The binder covers a surface of a RidA family protein from Actinoplanes that consists of an alanine-rich helix face, with charged residues toward one end and loops on either side.

The target sequence is: MIEKFNPATVHEPPGYSHVTISSAGRLAHLAGQCPLDLDGKVVGEPGDFDAQTDQVIANCLAVLAAAGAEPGDVVRSVIYVVSSETAVLASVWDRLNASPLAPAFGTASTLLGVAALGFGGQLVEIDLTAALA

The starting binder is: GNVDLRGLRLRVLKVLYAEDDDGEVVMAAVYYDVDREDFIVYFDGKFYRFTEDEAYDFLYENVLKYIDR

The predicted pose of the binder on its target:
Amino acid sequence: MIEKFNPATVHEPPGYSHVTISSAGRLAHLAGQCPLDLDGKVVGEPGDFDAQTDQVIANCLAVLAAAGAEPGDVVRSVIYVVSSETAVLASVWDRLNASPLAPAFGTASTLLGVAALGFGGQLVEIDLTAALA
Amino acid sequence: GNVDLRGLRLRVLKVLYAEDDDGEVVMAAVYYDVDREDFIVYFDGKFYRFTEDEAYDFLYENVLKYIDR
Repeated sequence: MIEKFNPATVHEPPGYSHVTISSAGRLAHLAGQCPLDLDGKVVGEPGDFDAQTDQVIANCLAVLAAAGAEPGDVVRSVIYVVSSETAVLASVWDRLNASPLAPAFGTASTLLGVAALGFGGQLVEIDLTAALA
Repeated sequence: GNVDLRGLRLRVLKVLYAEDDDGEVVMAAVYYDVDREDFIVYFDGKFYRFTEDEAYDFLYENVLKYIDR
């Protein structure tokens, strides 16, 4: 059982939930998913946020499924974007919310800009935690 | 169909986005299974295993026709 709610005492969030509560006996904690292909290479041309976002989406979907979860089972997400420009962060957020992974971001979510991520040329990384039945 | 992905080596080919005629977002993720040499398509919460022709037909009917119209 996953409960999501937004207390009226705080602002209405744009698409995410302030609180997610899970009564699950098991949690799947995913490693931060990176925009790497099977060969361990960052995808796309340098600076291609869209290609990298799409790769991370597909990787998250596959890893969630391997753990026995669906995007709707996600209770917490953190989105890291290599940028100091809020327009870039918003563009990544919008693409995520238009994707097959979108239910993961209706949960308790954090979106932040960072100076760098762990792989050379990496622009996007997503942490997910899912509640298992 | 919901294909079990554990143990599969999948190459991500594309994530597809479109709007249908009612303005609703339709989306799919397309993978290639490098060992079996066939395709996995994620659509509407499920993973399907297809041949190349089946994947194209499925993707056209559910997504690509809204892009190519």

All structures and rankings here come from computed models of the interface, with no affinity measured. Each mutant is built on and compared with the current lead, which at first is the starting design.

What does Y17R do on the binder's first strand? It ranks level with the start and is not kept. Tyr17 hydrogen-bonds to target Asp54 and packs against Asp54, Arg95, Ala98 and Ser99. Arginine retains only the Ala98 contact and brings its positive charge close to Arg95. The contacts do not explain why this costs so little.

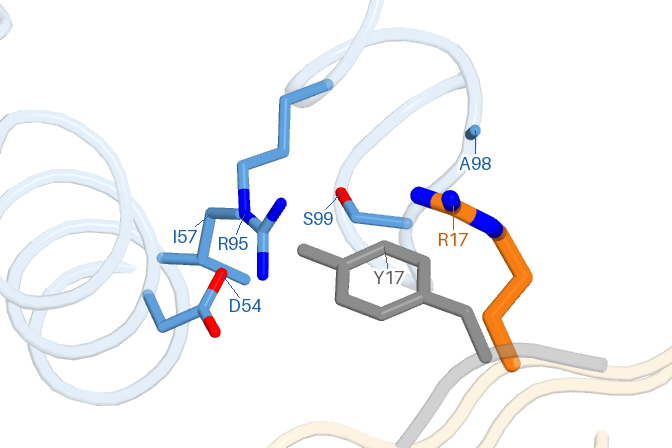
Y17R near target Asp54, Arg95, Ala98 and Ser99, with the old side chain gray, the new one orange and target residues blue. Here and below, any dashes link polar atoms that lie close in one sampled model; the text follows the consensus of the predictions, so the two can differ.

How does V12L fare on the same strand? It scores below the current lead and is dropped. Val12 rests on Gln55 and Ala58 of the target helix, whereas the leucine mutant cannot be placed reliably. The longer side chain may be too much for such a close fit.

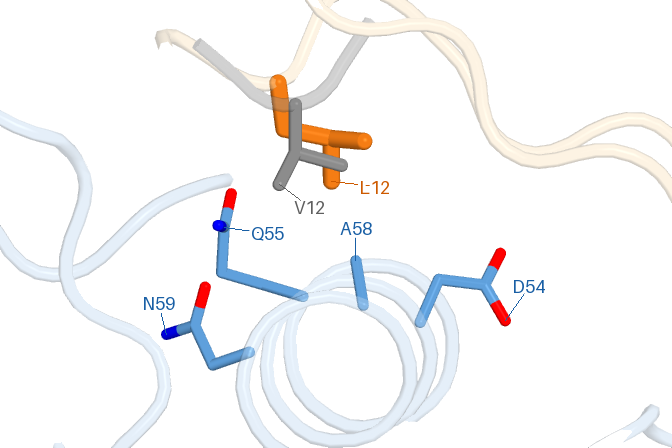
V12L beside target Gln55 and Ala58.

What comes of F39Y, on the third strand? This mutant ranks higher and becomes the current lead. Neither ring makes a lasting contact with the target, so the interface offers no direct explanation for the benefit of the added hydroxyl.

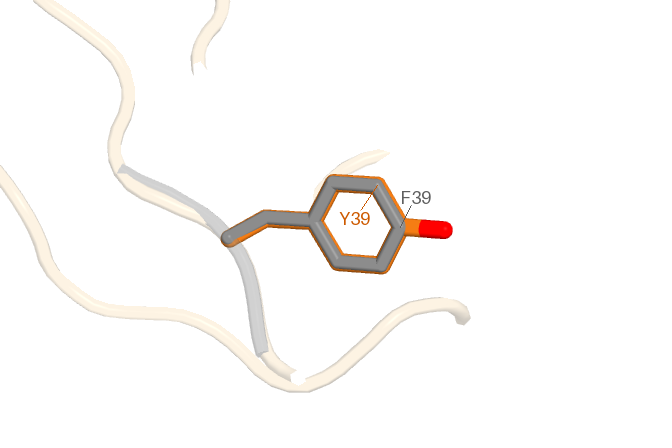
F39Y, with no target residue near enough to be drawn.

And R11W, on the first strand? It scores above the current lead and is carried forward with Tyr39. Both side chains only graze target Leu38, but the binder shifts. Its Arg6 gives up a hydrogen bond to the target's Ala66 backbone and moves against Gly68 and Glu70. Binder Leu5 loses its packing on Ala62 and Ala65, and binder Asp4 approaches the like-charged Glu70. An aromatic ring may suit leucine better than a charge does, though the gain could come from the repositioning.

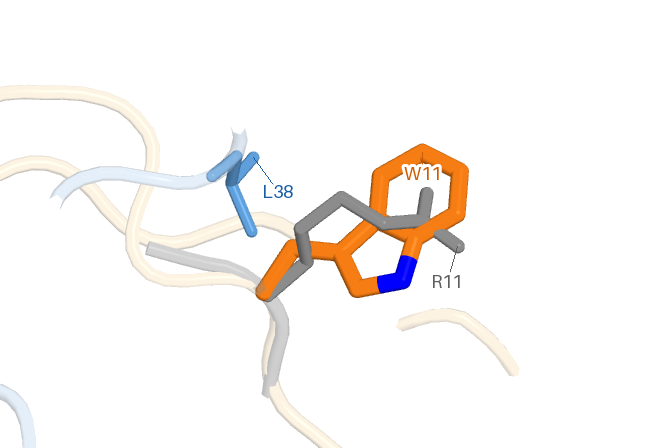
R11W near target Leu38, with the old binder laid onto the new pose.

What happens when V12I is paired with M27F? The pair ranks far lower and is discarded. Binder Val12 packs on target Ala58, while Met27, on the second strand, just brushes Asp54. With isoleucine and phenylalanine there, no dependable pose emerges. Added bulk is a plausible cause, but either substitution could be responsible.

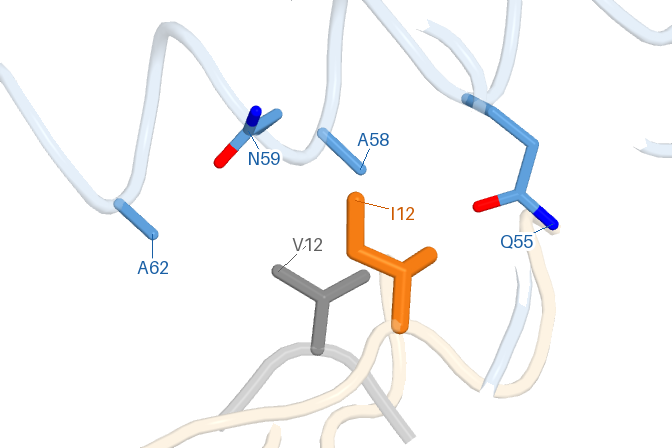
V12I beside target Gln55, Ala58, Asn59 and Ala62.

Where does L10F land? Far below the current lead, which stays. On the first strand, Leu10 hardly reaches target Ala62. Phenylalanine packs on Leu61, Ala62 and Ala65, and binder Phe47 also gains Leu61. These hydrophobic contacts look suitable and leave the drop unexplained: more contact need not mean a better score.

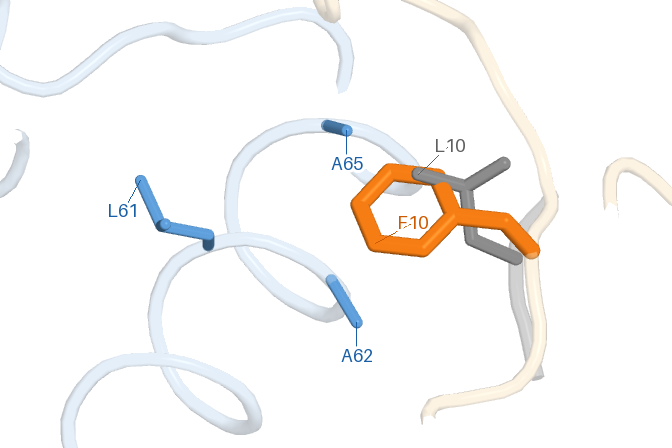
L10F with target Leu61, Ala62 and Ala65.

How do R6H and F47Y perform together? They score far below the current lead and are not retained. Arg6, in a binder loop, forms salt bridges with target Glu70 and Asp73, and Phe47, on the fourth strand, packs on Pro100. The mutant has no trustworthy pose. Shorter, mostly neutral histidine would struggle to replace those salt bridges, but the new hydroxyl at 47 may also matter.

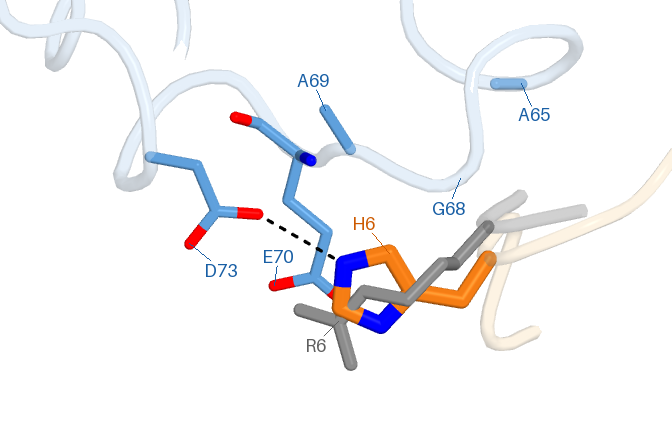
R6H near target Gly68, Glu70 and Asp73.

What about Y17D? It ranks about even, leaving the current lead in place. Tyrosine's hydrogen bond and packing with target Asp54 give way to two negative charges close together. Meanwhile, binder Val15 gains contact with Asp54, and Met27 with Asp54 and Ile57, perhaps compensating. As with arginine, the tyrosine hydrogen bond appears dispensable.

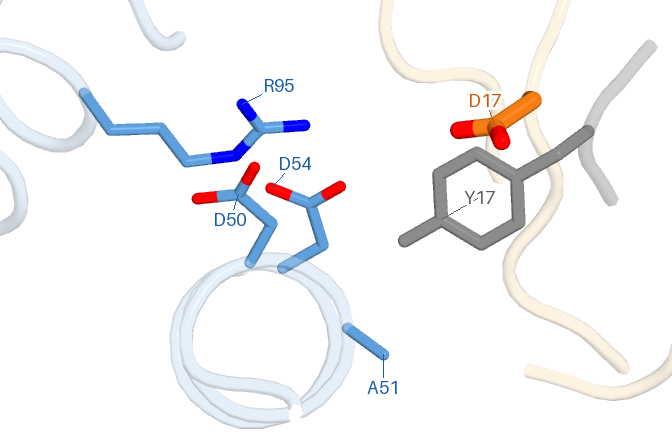
Y17D near target Asp54 and Arg95.

What follows from combining G7N and V12F? The mutant ranks much lower and is set aside. Loop residue 7 keeps its backbone hydrogen bond to target Ala65, and Phe12 adds Gln55 to valine's Ala58 contact. However, the binder shifts and its Tyr17 loses hold of Asp54. The ring may be levering the strand away, although the asparagine's share is unknown.

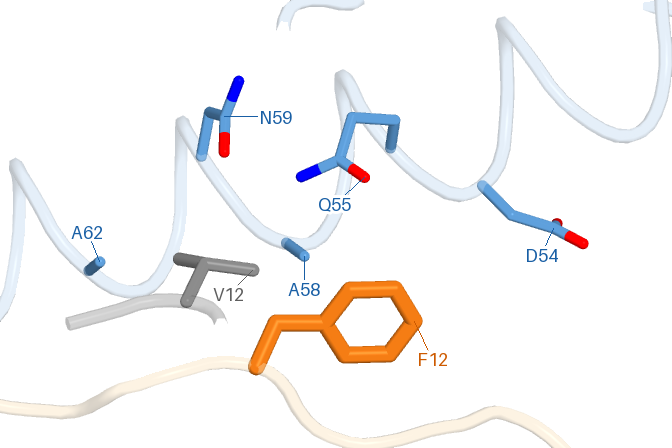
V12F against target Gln55 and Ala58.

How does the loop substitution L5I compare? It scores well below the current lead, a large drop, and is not adopted. Leu5 lightly touches target Leu61 and Ala65, while isoleucine packs on Ala65. Binder Val15, Tyr31 and Phe47 gain contacts, but Leu8 loses its backbone hydrogen bond to target Ala66 and Tyr17 leaves Asp54. Branching nearer the backbone may reshape the loop.

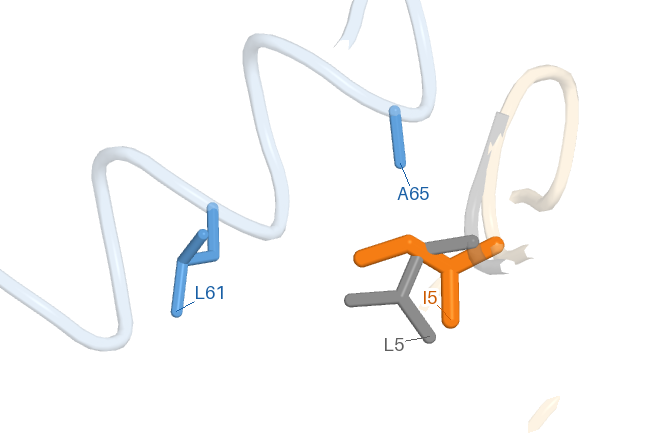
L5I beside target Leu61 and Ala65.

What is the effect of Y17F? Its rank is far lower, so Tyr17 stays. Removing the hydroxyl that bonds to target Asp54 leaves no reliable pose. Since arginine and aspartate are tolerated without that bond, the likelier problem is a wholly nonpolar group in charged surroundings.

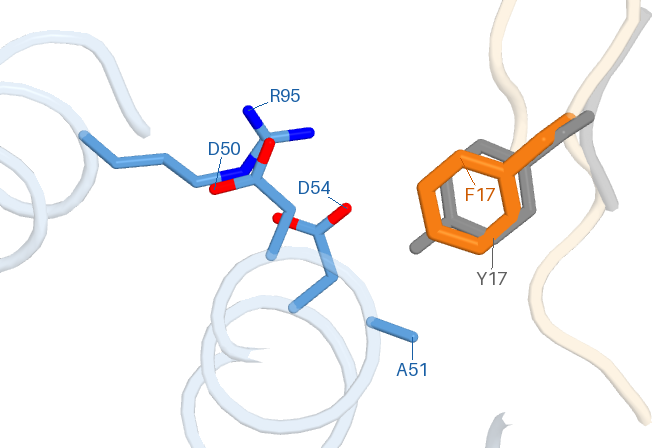
Y17F near target Asp54 and Arg95, with the mutant laid onto the earlier design's pose.

How does L10F do alongside Y31R? The combination falls far below the current lead and is dropped. Binder Leu10 skims target Ala62, and Tyr31, on the second strand, lies on Ala58; the mutant's placement is uncertain. Arginine seems a poor partner for an alanine patch, but L10F already scores poorly alone, so Y31R cannot be singled out.

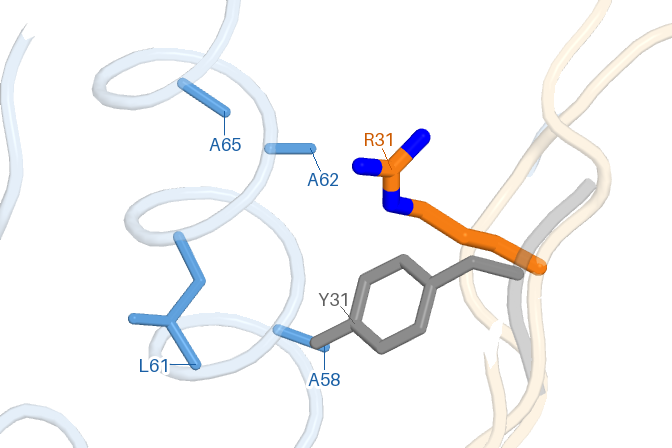
Y31R near target Ala58, Leu61, Ala62 and Ala65, with the mutant laid onto the earlier design's pose.

And L10F alongside M27S? This pair ranks higher, and both substitutions join the current lead. Phe10 packs on target Ala62, which leucine scarcely reaches. Where Met27 brushes Asp54, Ser27 hydrogen-bonds to the target's Ala98 backbone and packs on Ser99 and Pro100. The binder shifts, returning its Leu5 to Ala65 and Arg6 to Ala66, and drawing Asp4 away from Glu70.

Compared with L10F alone, adding serine turns a large loss into a gain, perhaps because a small polar side chain lets the sheet settle against the target loop. M27S is not tested by itself, so what Phe10 contributes remains open.

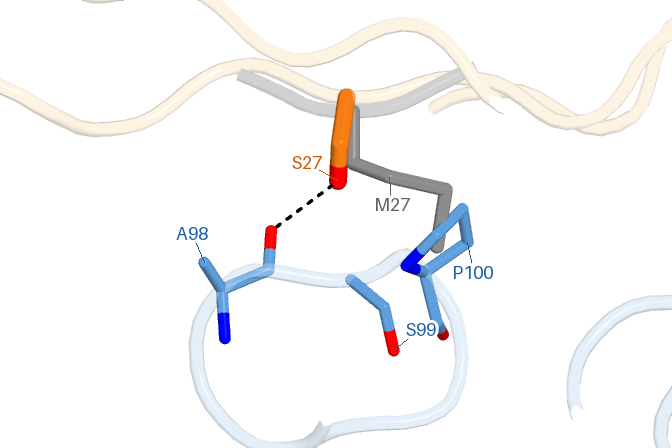
M27S with target Ala98, Ser99 and Pro100, with the old binder laid onto the new pose.

What do L13P and Y31F bring? A score far below the current lead, so neither is kept. Binder Leu13 has no stable target contact, while Tyr31 packs on target Ala58 and hydrogen-bonds to its backbone. The mutant yields no convincing pose. Proline could disrupt the first strand, and phenylalanine lacks the bonding hydroxyl; the two effects cannot be separated.

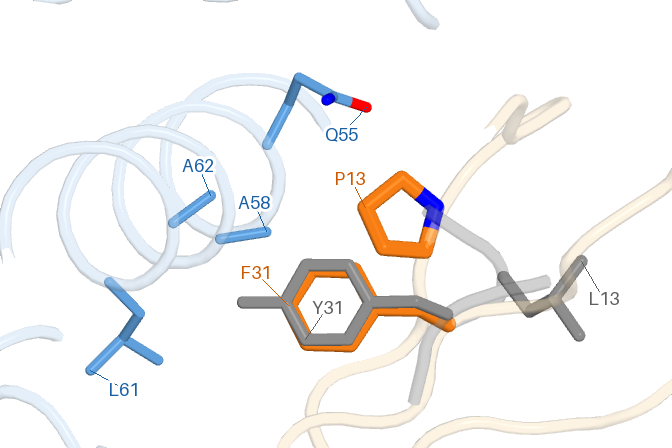
Y31F and L13P near target Gln55, Ala58, Leu61 and Ala62.

Where does V12Y rank? Much lower, and valine remains. Tyrosine extends the packing on target Gln55 and Ala58 to Asp54, but binder Arg6 loses its bond to Ala66, and binder Arg9 and Val34 lose Leu38. Every larger residue tried at 12 belongs to a lower-ranking mutant, suggesting that bulk here disturbs the wider fit.

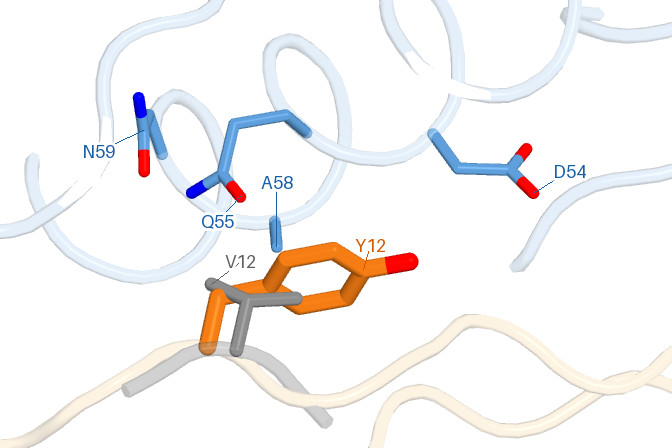
V12Y against target Asp54, Gln55 and Ala58.

What results from F10R with V15S? The mutant scores far below the current lead and is discarded. On the first strand, Phe10 packs on target Ala62 and Val15 on Asp54; their replacements give no credible pose. Losing nonpolar packing may be the cause, though neither substitution is tested alone.

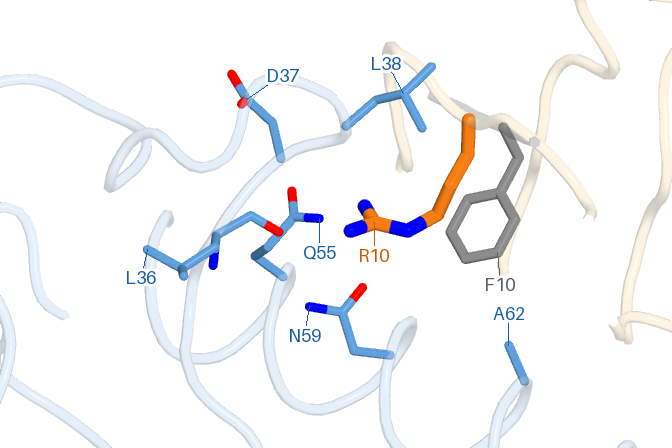
F10R near target Leu38, Asn59 and Ala62, with the mutant laid onto the earlier design's pose.

The best design carries L10F, R11W, M27S and F39Y. It ranks far higher than the start, and its interface is predicted with confidence.

Its sequence is: GNVDLRGLRFWVLKVLYAEDDDGEVVSAAVYYDVDREDYIVYFDGKFYRFTEDEAYDFLYENVLKYIDR

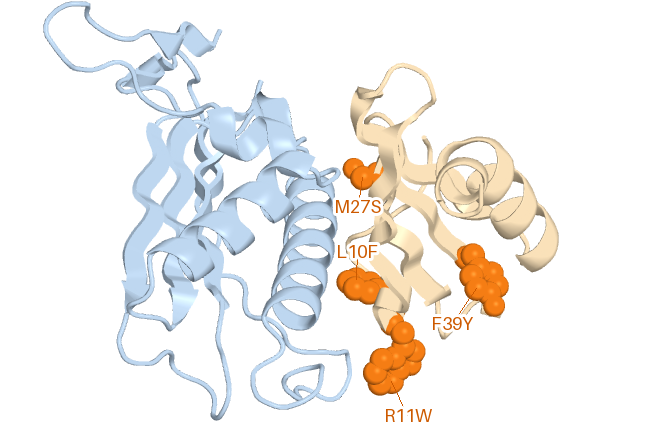
The final complex, with the target pale blue, the binder pale orange and the side chains changed from the start as orange spheres.

What, then, does this target want from a binder? The predictions favor close, largely nonpolar packing along its helix: binder Leu5 on Ala65, a compact Val12 on Gln55 and Ala58, Val15 on Asp54, and aromatic Tyr42 and Phe47 on Leu61. Phe10 covers Ala62, but is favored only in company with Ser27, whose small polar side chain meets the target's Ala98 to Pro100 stretch.

Binder Arg6 and Tyr31 supply hydrogen bonds to the target backbone at Ala66 and Ala58. Trp11 packs on the target's Asp37 to Asp39 loop in the final model, and Tyr39 is preferred without an evident contact. Position 17, between target Asp54 and Arg95, appears to need a polar or charged group. The predictions argue against enlarging residue 12, placing isoleucine at 5 or phenylalanine at 17, and adding local contacts at the expense of the overall fit.